Reading the interface between a minibinder and Skp

The surface this binder covers is mostly helical. Tyrosine, valine, methionine and leucine side chains offer greasy patches, with glutamines and charged residues among them. It belongs to the outer membrane chaperone Skp (OmpH) from Negativicutes.

Target sequence: MKIINKQLKNIFLGAFLLLSIVTIAQPSTTYAASKSNVSQVGVVNYQLLVQQHPDAAKAQETMNAAVVQAKSDLDSKSVNMNDQEKQAYYQQLQQGLAIKEKELLGALQNKVDAAIAAIAKAKGLATIVDKGSVVYGGQDITDDVMKKITGK

The binder has 86 residues in three helices, the first of which lies along this surface.

Starting sequence: SRRDQIMAAIRLIFRSQLMLLFVTVNEGSEPPGVNSDLIDAIEQELAEIAAGIRELEASPDDNSDPIAQLRDLYAKLAAKLAKRRS

Folding the sequences together gives this model.
Amino acid sequence: MKIINKQLKNIFLGAFLLLSIVTIAQPSTTYAASKSNVSQVGVVNYQLLVQQHPDAAKAQETMNAAVVQAKSDLDSKSVNMNDQEKQAYYQQLQQGLAIKEKELLGALQNKVDAAIAAIAKAKGLATIVDKGSVVYGGQDITDDVMKKITGK
Amino acid sequence: SRRDQIMAAIRLIFRSQLMLLFVTVNEGSEPPGVNSDLIDAIEQELAEIAAGIRELEASPDDNSDPIAQLRDLYAKLAAKLAKRRS
């Protein structure tokens, strides 16, 4: 009785070890191959993406129009003002321009960040760094992000 | 952070461009009391550009492009200031 049980135990352990080796090798190889084909770190020229975003040009046009309108408002309304009223009105116009600028640039930053995140996700990238901080390496996705931003 | 540094540089460039436009559209037509305020605003902007350039130059990161843009804007605004004082 003991001899038969010992042989069954050895056969069962031998088959289990062979199955374990095959299973371990297959998952590890597949996982390693996937990692070796995709860089975990992406690189962007962040300043270029912000300054060349279509909304950057629209923000510039909006602010240029606001500056021209502020000039027109100053010229037309100041004729009925004393010097103190003119200075207060000038400062009010400057504050309005500053608020608009902050809103437009904040919205622009949010759009660029969202586009980078979308491309990084699509490419399986874990981390994006700015090109100006990189000594070597990484997958440059600036062109892919720009294509998404511009619809091209 | 690097993102914050880049956005600070872009914000300074954008504001300096708008100051340059505002100074330009006001040439020869602003009320006298406004000209003194405008001179003070240009001087303040020039000081902020110079400080921004020094901060970007002290960074180990490559900031050559925003520095070049700020130097160009500094030169243009300084020319406007000199014209208004003459």

All structures and binding effects here are computed predictions, not experimental measurements. Each mutant is compared with the parent, meaning the best design so far, and every mutation is in the binder.

Q: Would Met7Leu, in the first helix, make the binder better?

A: Probably not; it looks worse in the prediction. Methionine rests against the target's Tyr46, Val50 and Gln109. Leucine loses Val50, and the binder shifts. Both are hydrophobic, but the branched leucine may lack the reach of methionine's flexible chain.

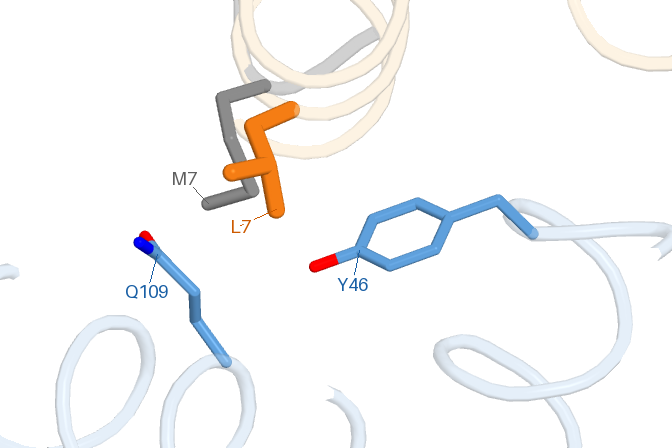
Met7Leu is shown with the old side chain in gray, the new one in orange, and the target's Tyr46 and Gln109 in blue. Only one of the repeated predictions is pictured each time, with dashes for its possible hydrogen bonds; a bond that most other predictions lack is treated as absent in the text.

Q: Is Asp61Tyr, in the loop before the third helix, worth pursuing for binding?

A: No, it is predicted to bind worse. Aspartate hydrogen-bonds to the target's Ser133, whereas tyrosine only leans on Gly132 and Ser133. The binder moves, and its Arg11 loses a salt bridge to the target's Glu101. The large ring may be hard to accommodate here.

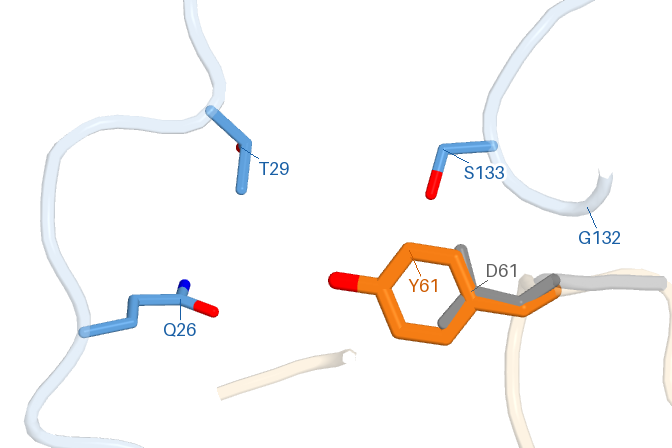
Asp61Tyr is shown with the target's Gln26, Thr29, Gly132 and Ser133.

Q: Is Gln69Thr, in the third helix, predicted to strengthen or weaken binding?

A: It is predicted to weaken it. Glutamine makes a hydrogen bond to the target's Gln51, while threonine, presumably too short, finds no lasting partner. As the binder resettles, its Ile10 also leaves Gln51, although its Asp37 gains a hydrogen bond to the target's Gln87.

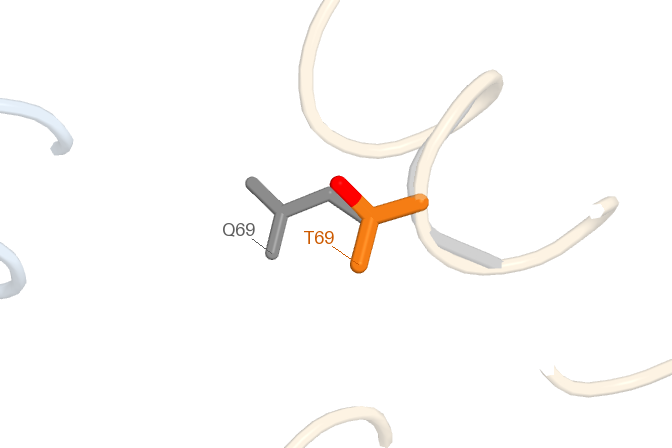
Gln69Thr is shown with no target residue near enough to draw.

Q: Could you say whether Ala75Ser, further along that helix, is a favourable change?

A: It is computed to be neutral. Neither residue keeps contact with the target. The salt bridge from binder Arg11 to target Glu101 disappears here too, which suggests that its loss alone does not explain a poorer result.

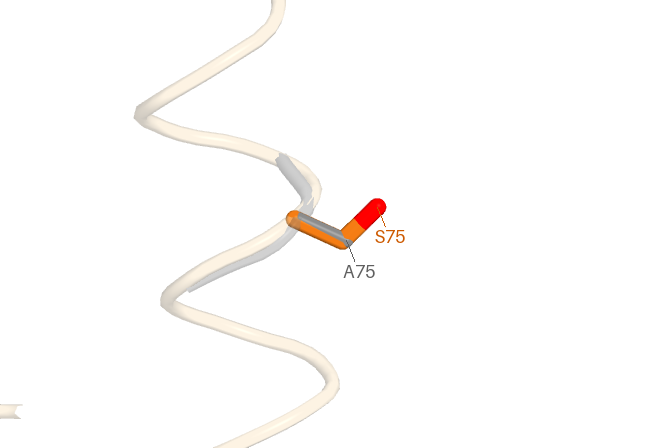
Ala75Ser is shown without any nearby target residue.

Q: Would Arg3His, near the start of the first helix, improve the binder?

A: Probably not; predicted binding is far worse. Arginine lies against the target's Tyr46 and forms a salt bridge with Asp113. Histidine keeps only the tyrosine contact, and the pose changes. Being shorter and mostly uncharged, it likely cannot replace arginine as a partner for that acid.

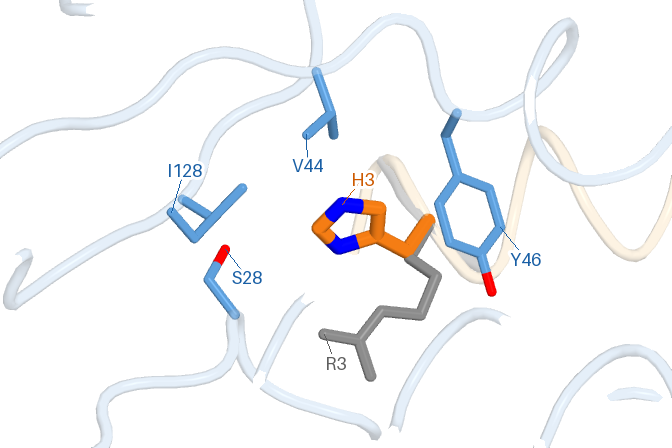
Arg3His is shown with the target's Ser28, Val44, Tyr46 and Ile128.

Q: Is the neighbouring mutation, Arg2Val, worth pursuing?

A: No, it is expected to bind worse. Arginine both touches the target's Asp130 and pairs with its charge; valine only touches it. The shifted binder picks up contacts elsewhere, including a hydrogen bond from its Arg11 to the target's Gln109, but these apparently do not repay the lost salt bridge.

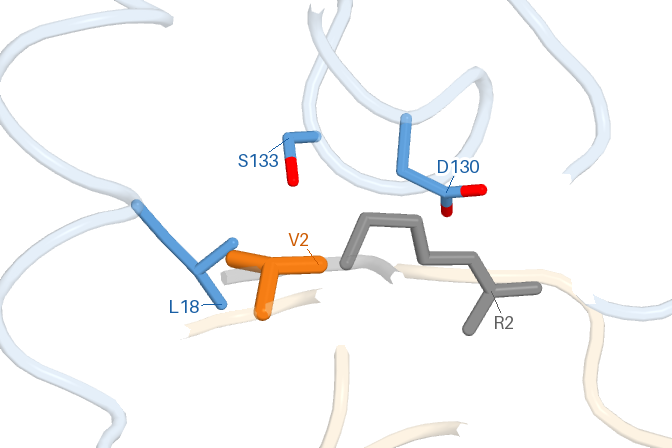
Arg2Val is shown with the target's Leu18, Asp130 and Ser133.

Q: Should we expect Asn26Glu, in the loop after the first helix, to strengthen or weaken binding?

A: Neither; predicted binding stays about the same. Asparagine sits against the target's Lys71. In an altered pose, glutamate forms salt bridges with both that lysine and the target's Lys9. Exposed charges must shed water to pair up, which may cancel the gain.

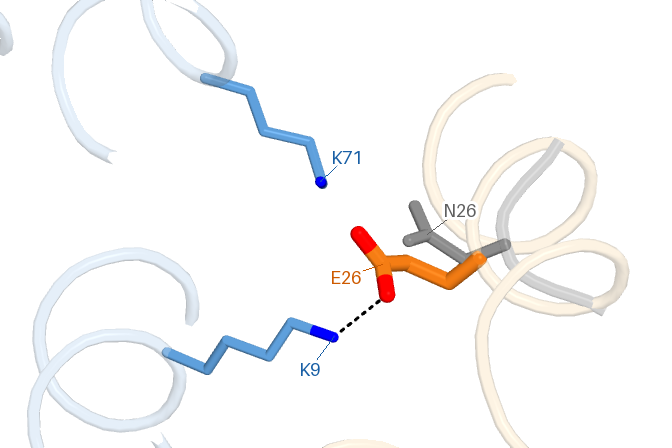
Asn26Glu is shown with the target's Lys9 and Lys71.

Q: Would you call Arg54Glu, in the second helix, favourable for binding?

A: It is modelled as neither favourable nor harmful. The charge reverses, but neither side chain holds on to the target, which probably explains the indifference.

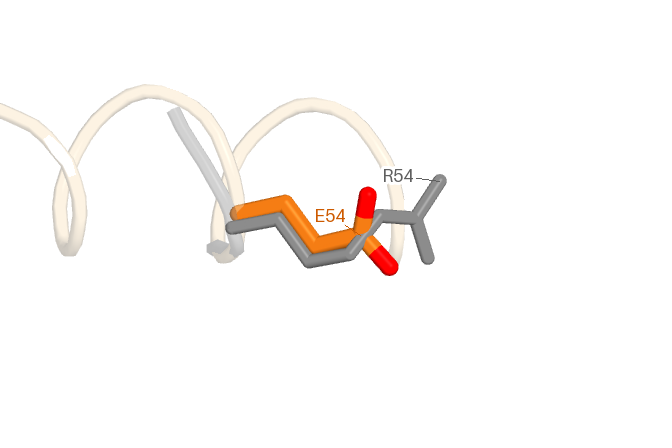
Arg54Glu is shown with no target residue in drawing range.

Q: Would Asn26Gln make the binder better?

A: Probably not; the prediction looks unchanged. Glutamine carries the same amide on a chain one carbon longer. Although the binder shifts, this loop residue still meets the target's Lys71, so the extra length seems to offer nothing new.

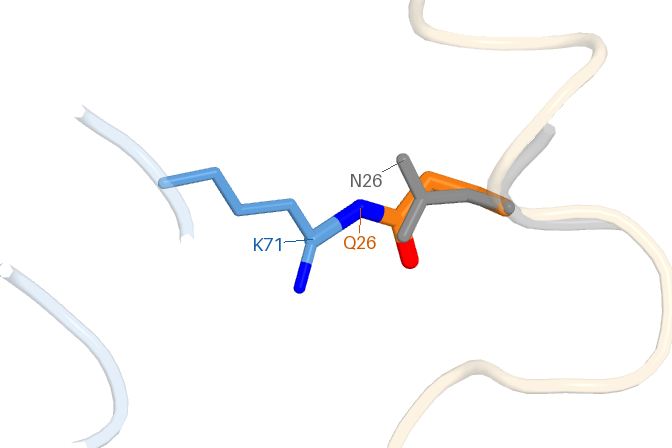
Asn26Gln is shown beside the target's Lys71.

Q: Is Pro66Leu, early in the third helix, worth pursuing for binding?

A: Yes, it is predicted to bind better. Both proline and leucine lie against the target's Gln47, but now the binder's neighbouring Asp65 hydrogen-bonds to that glutamine too. Leucine may fit more snugly, or removing proline's rigid ring may let the backbone place Asp65 better. This mutant replaces the starting design as the parent.

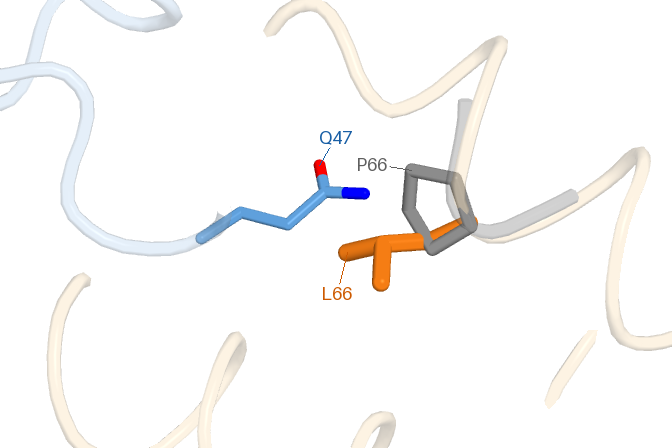
Pro66Leu is shown beside the target's Gln47.

Q: Is Asp65Ser, next door, predicted to strengthen or weaken binding?

A: Neither; computed binding is about level with the new parent. Aspartate presses against the target's Gln47 and hydrogen-bonds to it. Serine keeps only the hydrogen bond, in a shifted pose, suggesting that a small polar group serves without a negative charge.

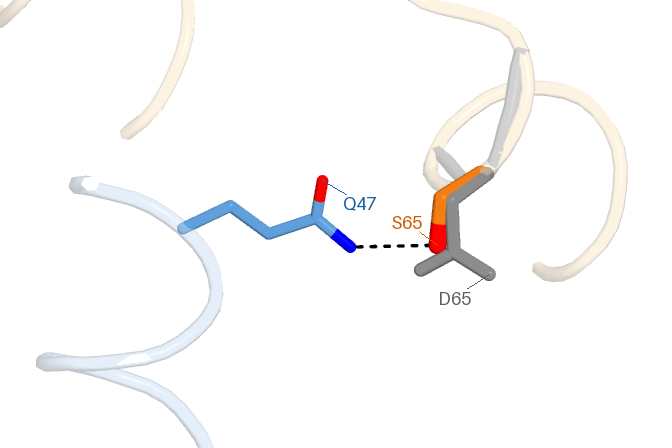
Asp65Ser is shown with the target's Gln47.

Q: May I ask whether Pro32Asn, in the loop before the second helix, is favourable?

A: It is predicted to be neutral. Proline only grazes the target's Asp83 and Lys86, and asparagine makes no persistent contact. There seems to be little to lose here.

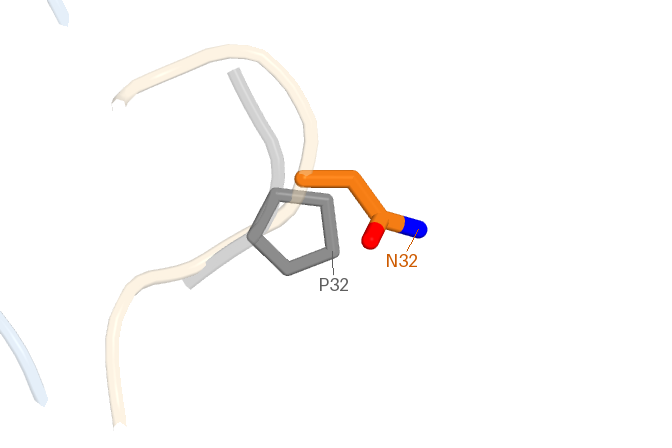
Pro32Asn is shown with no target residue close enough to include.

Q: Would Leu18Ala, in the first helix, give a better binder?

A: Probably not; modelled binding looks unchanged. Alanine still touches the target's Met63, as leucine does, and the binder's Phe14 adds a contact with the target's Leu104. That extra packing may help offset the lost bulk.

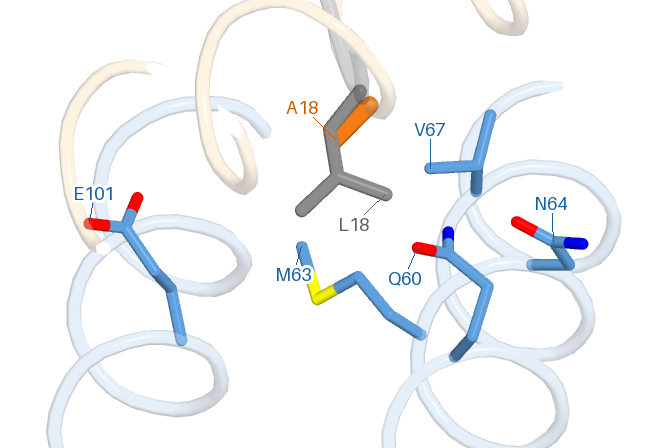
Leu18Ala is shown with the target's Gln60, Met63, Asn64, Val67 and Glu101.

Q: Is Leu66His, back in the third helix, worth pursuing?

A: No, it is predicted to bind far worse. Histidine retains the contact with the target's Gln47 and even adds a hydrogen bond to it. However, the binder moves, and its Asp65 and Gln69 lose their hydrogen bonds to the target's Gln47 and Gln51, respectively. The polar ring appears to gain its own bond at its neighbours' expense.

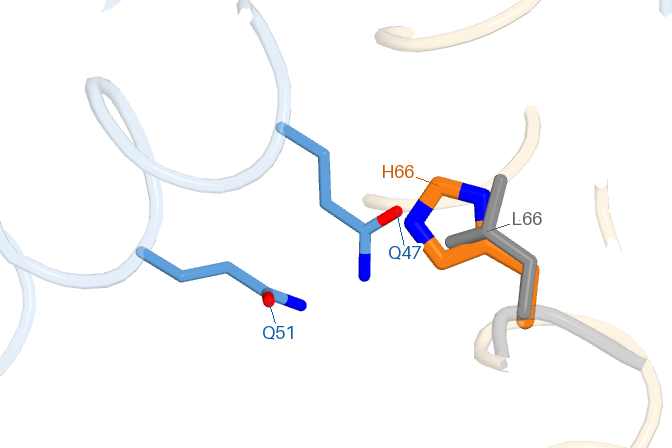
Leu66His is shown with the target's Gln47 and Gln51.

Q: Is Asp61Gly expected to strengthen or weaken binding?

A: Neither; predicted binding holds about steady. Glycine gives up the hydrogen bond to the target's Ser133 and merely brushes Gly132. That bond therefore seems dispensable, which points to bulk as the likelier trouble with tyrosine in this loop.

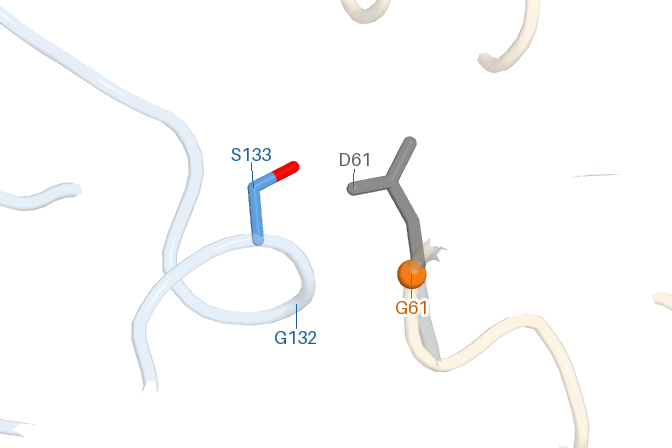
Asp61Gly is shown with the target's Gly132 and Ser133.

Q: Could you say whether Leu21Val, late in the first helix, is a favourable change?

A: It comes out neutral in the prediction. Leucine touches the target's Asn64 and Val67, and the shorter valine reaches only Asn64. The binder shifts and brings its Leu18 against that asparagine as well, perhaps making up the difference.

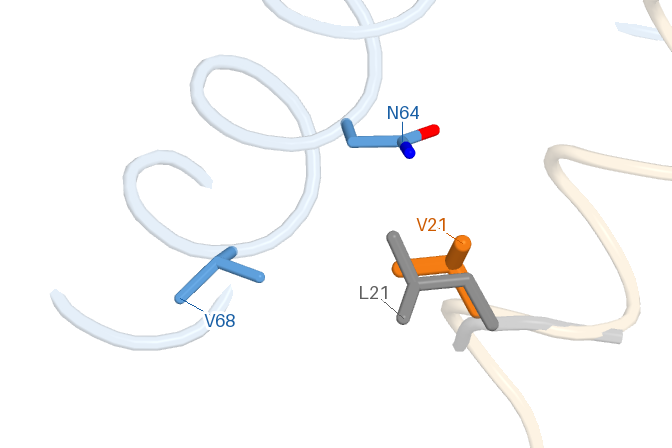
Leu21Val is shown with the target's Asn64 and Val68.

Q: Would Asp61Leu make the binder better?

A: Probably not; computed binding looks worse. Leucine loses the hydrogen bond to the target's Ser133 and only skims it and Gly132. Since glycine is tolerated while leucine and tyrosine are not, this loop position seems ill suited to large hydrophobic groups, though leucine's faint contacts do not show why.

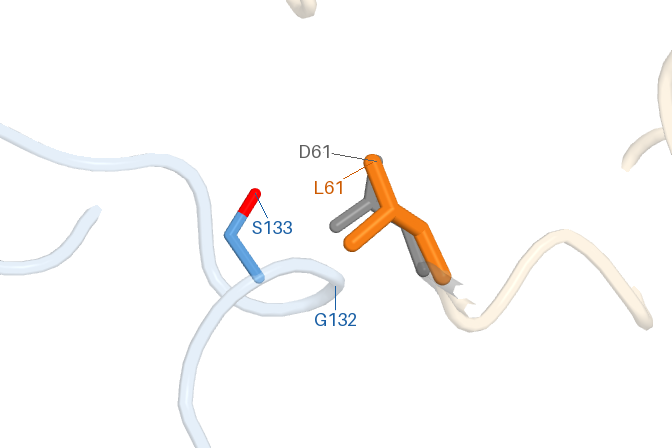
Asp61Leu is shown with the target's Gly132 and Ser133.

Q: Is Asn26Gly predicted to strengthen or weaken binding?

A: It is predicted to strengthen it. Asparagine rests on the target's Lys71, while glycine scarcely reaches Lys71 and Asp75. Yet as the binder repositions, its Phe22 gains the target's Ala70 and Leu74, and its Val25 gains the target's Val68. Glutamate and glutamine make little difference here, so glycine's small size or backbone freedom may be what lets these hydrophobic neighbours settle in. This mutant becomes the parent.

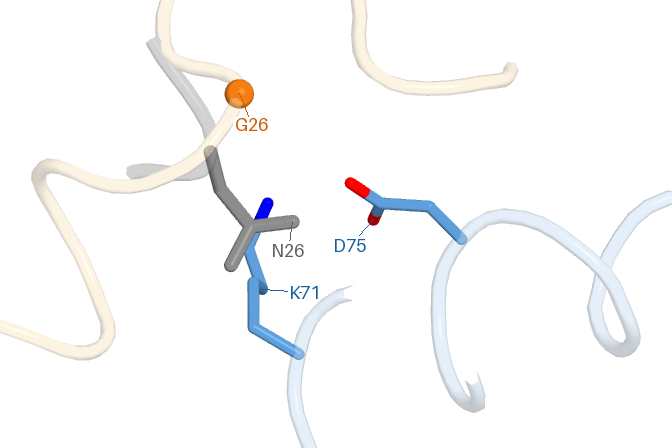
Asn26Gly is shown with the target's Lys71 and Asp75.

The best design overall carries Pro66Leu and Asn26Gly. It is predicted to be far better than the start, and its interface is modelled with confidence.

Final sequence: SRRDQIMAAIRLIFRSQLMLLFVTVGEGSEPPGVNSDLIDAIEQELAEIAAGIRELEASPDDNSDLIAQLRDLYAKLAAKLAKRRS

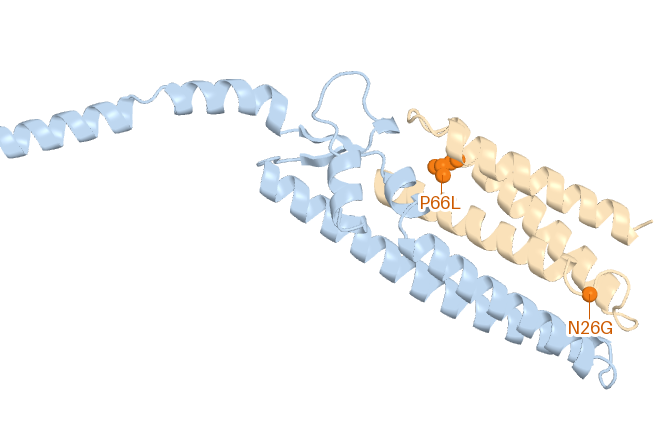
The final complex shows the target in pale blue and the binder in pale orange, with orange spheres marking Pro66Leu and Asn26Gly.

What, then, does this target want? The predictions favour a first helix that begins with Arg2 and Arg3, long positive side chains paired with the target's Asp130 and Asp113. A hydrophobic face follows. The binder's Ile6, Met7 and Ile10 cover the region around the target's Tyr46 and Val50, with methionine preferred to leucine at position 7. Further along, the binder's Phe14 meets the target's Met63 and Leu105, while binder Phe22 and Val25 lie along the target helix from Val67 to Leu74. Of these hydrophobic residues only Met7 is tested by mutation, so the case for the others rests on their contacts. Binder positions 18 and 21 each accept a smaller nonpolar side chain.

Around that helix, the predictions favour glycine at binder position 26, leucine at 66 against the target's Gln47, a hydrogen-bonding aspartate or serine at binder position 65, and glutamine at 69 to reach the target's Gln51. They argue against giving up either of the opening arginines, shortening Gln69 to threonine, placing histidine at 66, or putting a bulky hydrophobic residue at 61. A new hydrogen bond or salt bridge does not by itself improve predicted binding, so each side chain is best judged together with what happens to its neighbours.